The target was a bacterial DinB family protein.

Target sequence: MSIAACRNTLDTLGKFFNRSLEAFDESDSGFAPFPGMFSVAQQVAHSAQTIDWFLVGAFDPKGMKEDWEDQELKVRAVTSLAKAKAWHDEAIQRVQEKLSNTSEADWMAPIAEKSIMGGAPRASIFETILDHAAHHRGSLAVYARCAGKTPVMPYM

Starting binder sequence: GREEWERYVQDVLADRAAERMADVIDENNASDFSRADLQDVHEVAYERLKARILEAIDAGEVDKEAVGEEAIEAGLEVLEERMEEIREEKR

The two are predicted to dock like this:
Amino acid sequence: MSIAACRNTLDTLGKFFNRSLEAFDESDSGFAPFPGMFSVAQQVAHSAQTIDWFLVGAFDPKGMKEDWEDQELKVRAVTSLAKAKAWHDEAIQRVQEKLSNTSEADWMAPIAEKSIMGGAPRASIFETILDHAAHHRGSLAVYARCAGKTPVMPYM
Amino acid sequence: GREEWERYVQDVLADRAAERMADVIDENNASDFSRADLQDVHEVAYERLKARILEAIDAGEVDKEAVGEEAIEAGLEVLEERMEEIREEKR
């Protein structure tokens, strides 16, 4: 996948994700369909955290960290949709900056062996970031309906 | 076992149940209900769904798809009943 295509993919992801959030306002931050599920704000935060996790891990000499408990605690601490949205925007921006500052050869270099996705090209994270973000957009559409709201179509 | 069932609920049933509940809420004029009302109906439905899963664990049932569908249907029935109770309370 070309660097230009990756930039376009991230730009589209950001736009689609932010359109999905238009169904919610700050008073919706704490809503979840079931006890124990992530809230609206936490869904957004988890999506942002996952982007950061893929990016950091792709370039870390030790690879992807499997610090699932710490990751969940960090997400569960989020209470503001506005702050979660800012985190999501910043996470996408961090990937865009990495694209600007990193050669194609480095993007095609392998993720550290003995970690999640180990041996795959670092650029492999773009497909997984896109897939994961699409999943969270779907969940947020269901959340909006559960909250009695109308989901916003991201393509419009 | 219990762990296997908990994984199934987490990975499969919760999302499916939330989507089905969204359908029921859409069909029942969601604007009649406050945020607190909707939280109430979701909690009641979830507890019923969870009760069916616990029954399956205790009985040693093995067909997760069949049990899962029964649990969702049971939760949906209670969700609708609770929505009607709330509507009657507001009259």

Every structure here was modelled, and every gain, loss or lack of effect is a computed estimate rather than a measurement.

The first mutant carried Ala30Pro, in a binder loop where the alanine lay against the target's Gly148. Predicted binding was improved, and this mutant became the incumbent, the design against which the next was compared. Proline kept the same contact, so any benefit may have come from its ring stiffening the loop.

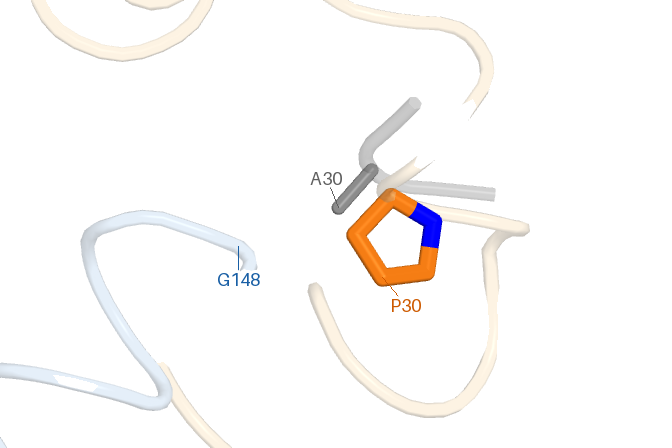
Ala30Pro beside the target's Gly148, with the old side chain in gray, the new one in orange and the target in blue. In every panel, a dashed line is a polar contact in that particular model; a bond that most other predictions lack is treated as absent in the text.

Ala18Val changed a residue in the binder's first helix that rested on the target's Pro33. The calculation favored it, and it was kept. Valine reached the target's Phe34 and Met37 as well as Pro33, and the binder's Leu49 also met Phe34, although its Ala14 lost touch with Met37. The larger nonpolar side chain probably covered this hydrophobic loop more fully.

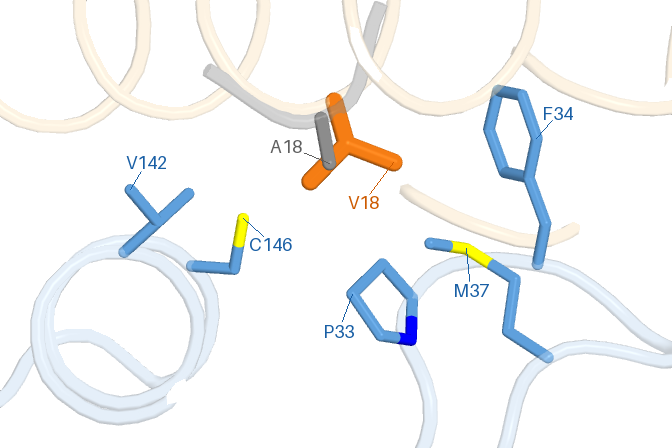
Ala18Val with the target's Pro33, Phe34, Met37, Val142 and Cys146.

One turn further along, Ala22Ile replaced an alanine that sat against the target's Arg145. It was predicted to be severely damaging and was dropped. No reliable bound arrangement emerged, perhaps because a bulky, branched side chain could not fit where the helix approached the target.

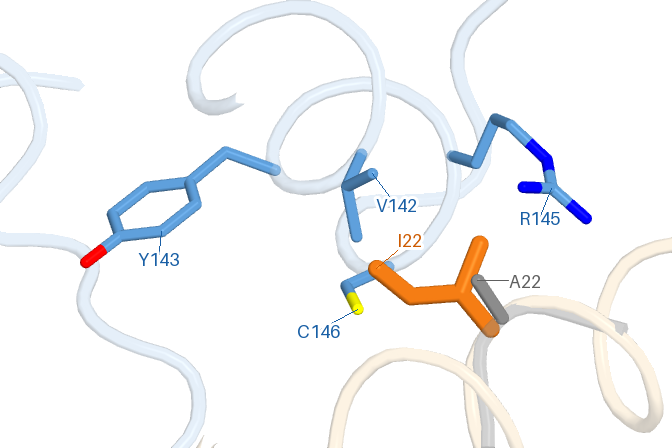
Ala22Ile laid onto the incumbent's pose, with the target's Val142, Tyr143, Arg145 and Cys146.

Ala45Gly altered a position in the binder's second helix that had no consistent contact with the target. The calculation strongly disfavored it, and the incumbent stood. The complex could not be modelled with confidence. Glycine may have loosened the helix or left a gap in the binder's own packing.

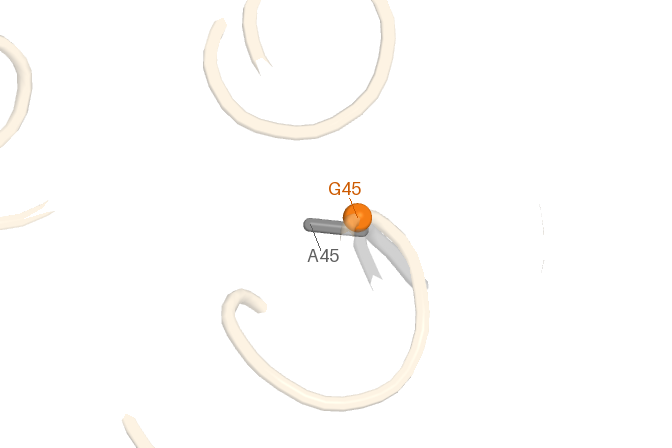
Ala45Gly, with no target residue near enough to be drawn.

Arg35Asn, in the second helix, replaced an arginine that touched the target's Ser27 and Asp28 and formed a salt bridge with the latter. Predicted binding was essentially unchanged, and arginine stayed. Asparagine hydrogen-bonded to Asp28, while the binder's His42 gained a hydrogen bond to the backbone of the target's Pro33. A neutral polar contact seemed able to stand in for the charge pair.

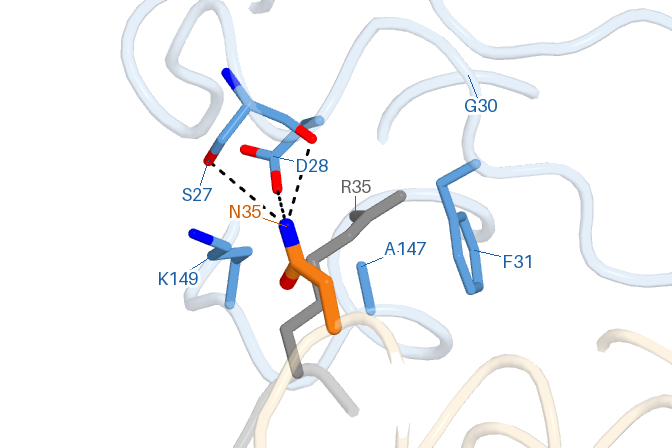
Arg35Asn with the target's Ser27, Asp28, Gly30, Phe31, Ala147 and Lys149.

Ala22Gly removed the methyl group that lay against the target's Arg145. This was predicted to diminish binding sharply, and alanine was retained. Again the binder could not be placed reliably. Taken with the isoleucine result, this suggested a site needing a side chain that is both small and supportive of a helix.

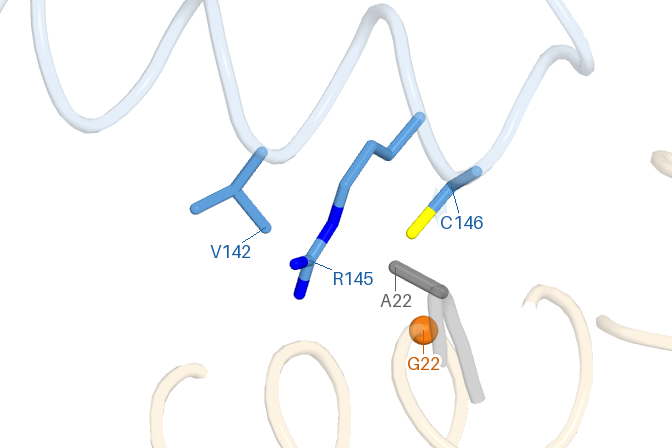
Ala22Gly with the target's Val142, Arg145 and Cys146.

The next mutant combined Glu19Ala, Asp26Thr and Tyr46His. On the target, Glu19 had grazed Val142 and Arg145, Asp26 had formed a salt bridge with Arg145, and Tyr46 had rested on Phe34 and Pro35. The set was predicted to be tolerated, without a clear gain, and was not adopted. Ala19 still brushed Val142, Thr26 hydrogen-bonded to Arg145, and His46 kept the tyrosine's partners. The binder's Val9 also reached Phe34, and its His42 bonded to the Pro33 backbone. Similar contacts may have sufficed, though opposing effects could have cancelled.

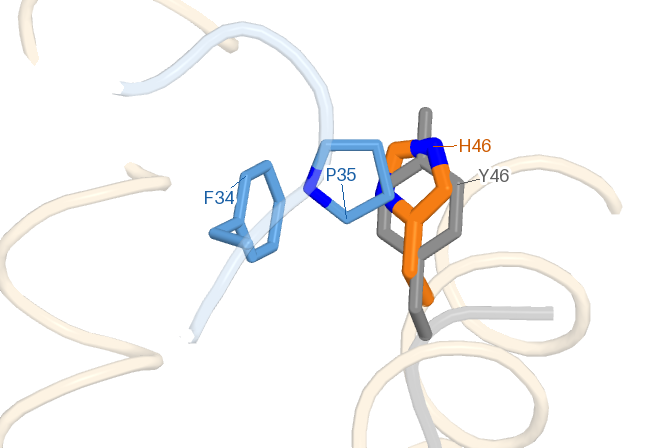
Tyr46His with the target's Phe34 and Pro35.

His42Leu replaced a second-helix histidine that touched the target's Phe31, Pro33 and Cys146 and hydrogen-bonded to the Cys146 backbone. The modelled interface improved, giving a new incumbent. Leucine kept Pro33 and Cys146 but gave up Phe31 and the hydrogen bond. The binder's Arg35 gained a bond to the target's Ser27 backbone, while its Ala14 and Leu49 lost Phe34 and its Pro30 lost Gly148. The contacts did not readily explain the gain, but leucine may have suited these largely nonpolar surroundings better.

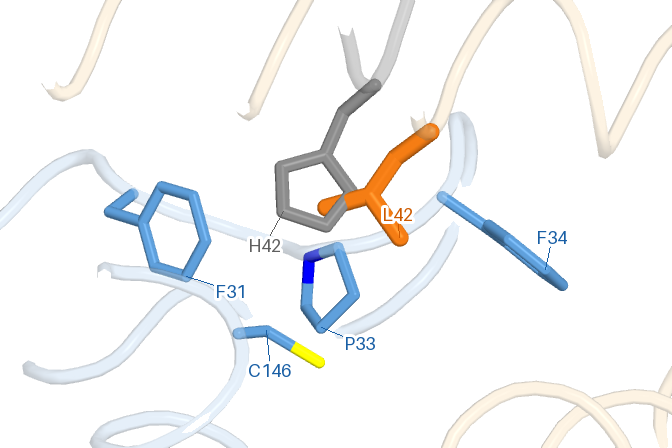
His42Leu with the target's Phe31, Pro33, Phe34 and Cys146.

Tyr46Leu exchanged the ring lying on the target's Phe34 and Pro35 for an aliphatic side chain. Predicted binding was greatly reduced, with no trustworthy model of the complex, and the mutation was discarded. Since histidine had been tolerated here in an earlier combination, a flat aromatic ring probably mattered more than hydrophobicity alone. Such rings pack well against both phenylalanine and proline.

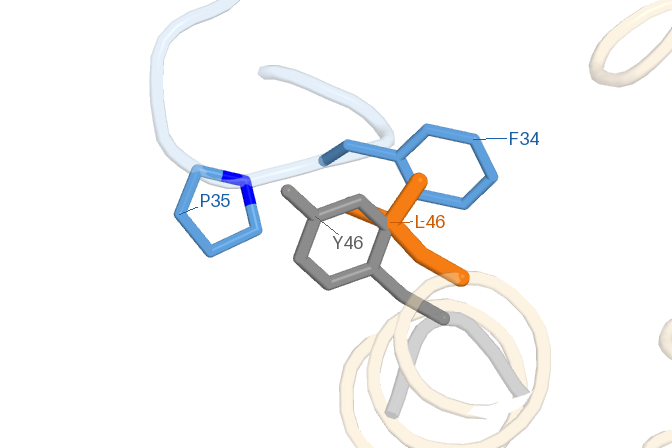
Tyr46Leu with the target's Phe34 and Pro35.

Ala14Lys lengthened a first-helix residue that only skimmed the target's Phe34. The calculation found little difference, so the incumbent remained. Lysine lay along the target's Phe34 and Met37 and hydrogen-bonded to the Pro35 backbone, and the binder's Leu42 also reached Phe34. The cost of immobilizing a flexible, charged side chain may have offset these additions.

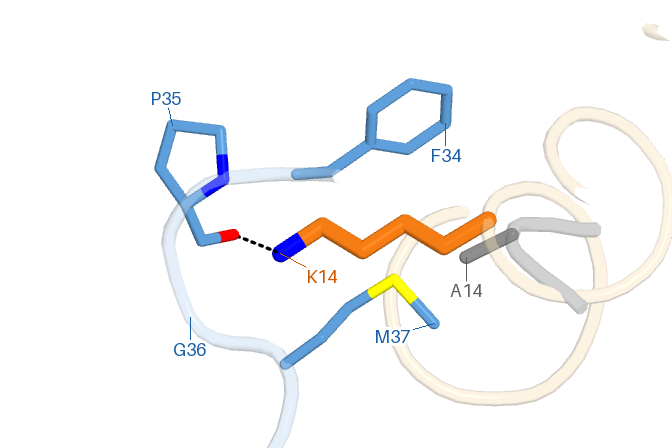
Ala14Lys with the target's Phe34, Pro35, Gly36 and Met37.

Asp23Glu and Leu42Glu were made together. Asp23 had formed a salt bridge with the target's Arg145, and Leu42 had contacted its Pro33 and Cys146. The modelled interface deteriorated, and neither mutation was kept. Glu23 scarcely reached Arg145, and Glu42 held only Cys146. The binder's Arg35 also lost its bond to the target's Ser27, and its Gln39 left Phe31. The broken salt bridge, a charge in a nonpolar patch, or both could have been responsible.

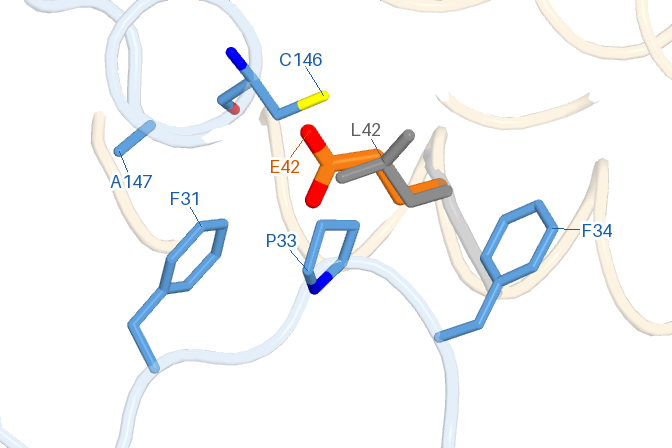
Leu42Glu with the target's Phe31, Pro33, Phe34, Cys146 and Ala147.

Another mutant brought together Ala14Phe, Lys50Met and Val62Glu. Ala14 had made only glancing contact with the target's Phe34, while Lys50 in the second helix and Val62 in a loop had no steady partner on the target. The combination was predicted to be advantageous, and all three were carried forward. Phe14 packed against the target's Phe34 and Met37, Met50 and Glu62 stayed clear of the interface, and the binder's Leu42 lost Pro33 and Cys146. An uncharged ring on the hydrophobic loop offered a plausible explanation, but its effect was not isolated.

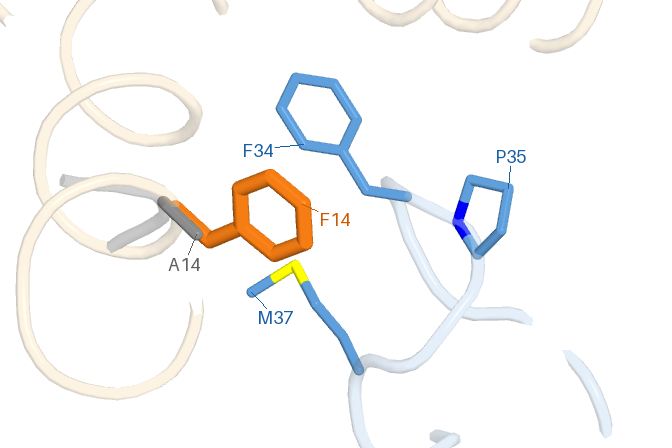
Ala14Phe with the target's Phe34, Pro35 and Met37.

Ala17Ile, Leu38Asn and Leu42Tyr changed residues that touched the target's Phe34, Ala147 and Phe31, respectively. The mutant was heavily disfavored by the calculation and was set aside. Ile17 still met Phe34, but the binder's Val18 no longer did. Asn38 only grazed the target's Cys146, Ala147 and Gly148, whereas Tyr42 packed against Phe31 and Cys146 and hydrogen-bonded to the Cys146 backbone. Weaker nonpolar packing at position 38 or crowding by the larger side chains may have outweighed that bond.

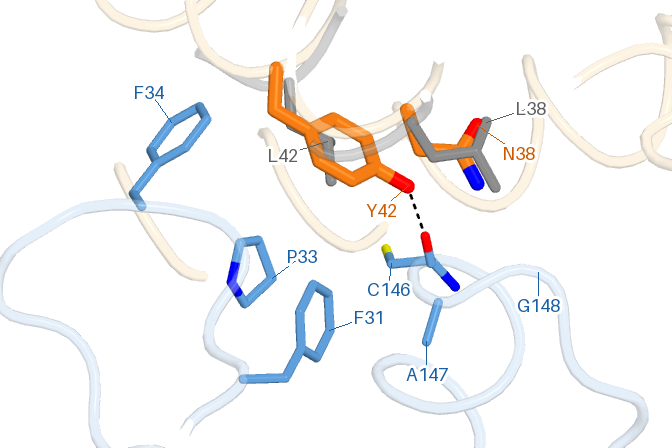
Leu42Tyr and Leu38Asn with the target's Phe31, Pro33, Phe34, Cys146, Ala147 and Gly148.

Glu43Gln removed a charge from a second-helix residue with no lasting target contact. The modelled interface fared about the same, and glutamate was retained. Glutamine just reached the target's Pro35, and the binder's Leu42 regained Cys146. The position was probably too peripheral for this conservative change to matter.

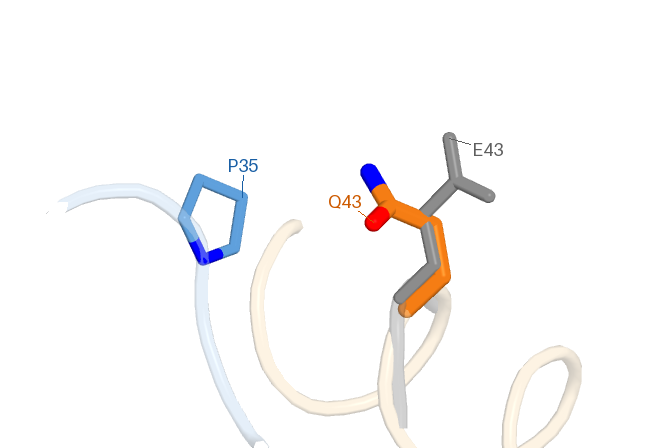
Glu43Gln beside the target's Pro35.

Asp15Leu was paired with Ala22Ile in the first helix, where Asp15 had brushed the target's Met37 and Ala22 had lain against its Arg145. The pair was predicted to be highly damaging and was rejected. No dependable complex was obtained. Because Ala22Ile had done the same alone, this said little about Leu15, except that it offered no rescue.

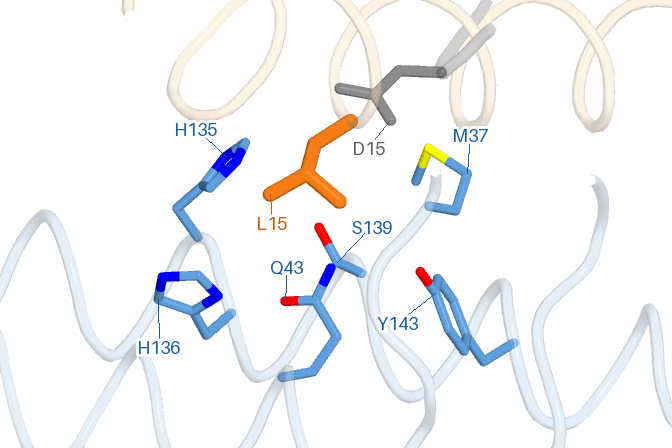
Asp15Leu with the target's Met37, Gln43, His135, His136, Ser139 and Tyr143.

Ser31Lys, in a binder loop, came with Val41Ala, in the second helix. Neither original residue had touched the target consistently. Together they were predicted to boost binding, and both were kept. Lys31 made only marginal contact with the target's Thr150, and Ala41 had no steady partner, so the contacts did not account for the gain. Alanine's preference for helices may have helped, but the two mutations were not separated.

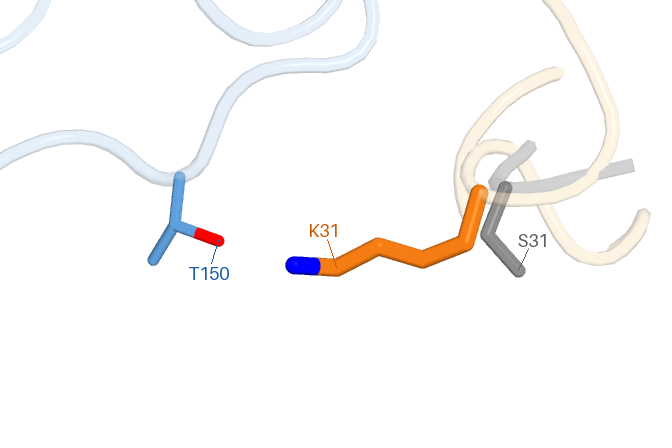
Ser31Lys beside the target's Thr150.

That mutant was the best overall, with a confidently modelled interface and predicted binding far better than at the start. It carried Ala14Phe, Ala18Val, Ala30Pro, Ser31Lys, Val41Ala, His42Leu, Lys50Met and Val62Glu.

Final binder sequence: GREEWERYVQDVLFDRAVERMADVIDENNPKDFSRADLQDALEVAYERLMARILEAIDAGEEDKEAVGEEAIEAGLEVLEERMEEIREEKR

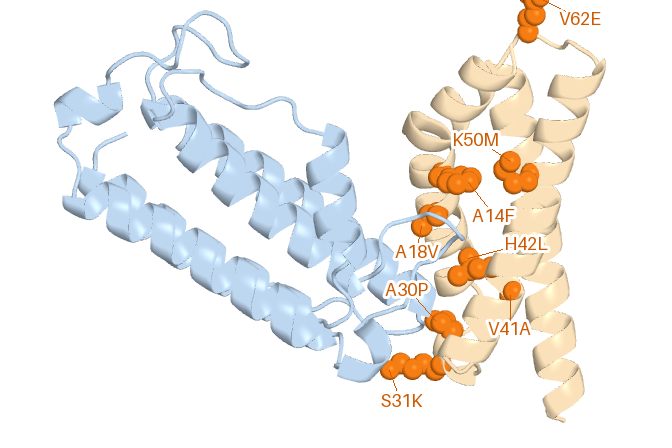
The final complex, with the target in pale blue, the binder in pale orange and the side chains that differ from the start as orange spheres.

The predictions favored a binder that covered the target's hydrophobic loop at Pro33, Phe34, Pro35 and Met37 with nonpolar and aromatic side chains. In the final design, these were the binder's Phe14, Ala17, Val18, Met21, Leu42, Tyr46 and Leu49. Valine at 18 and leucine at 42 each helped on their own, and position 46 appeared to need a ring. Alongside them, the binder's Ile25, Leu38 and Gln39 met the target's Cys146, Ala147 and Phe31, respectively.

Charge pairs completed the modelled interface, with the binder's Asp23 and Asp26 engaging the target's Arg145, and its Arg35 engaging Asp28. Neutral hydrogen-bonding residues were tolerated at 35 and, in combination, at 26. The calculations favored keeping alanine at binder positions 22 and 45, and argued against isoleucine at 22, glycine at either site and leucine at 46. Glutamate at 23 and 42 was disfavored as a pair, as was the combination of Ile17, Asn38 and Tyr42. Close nonpolar packing on well-supported helices appeared to count for more than extra hydrogen bonds.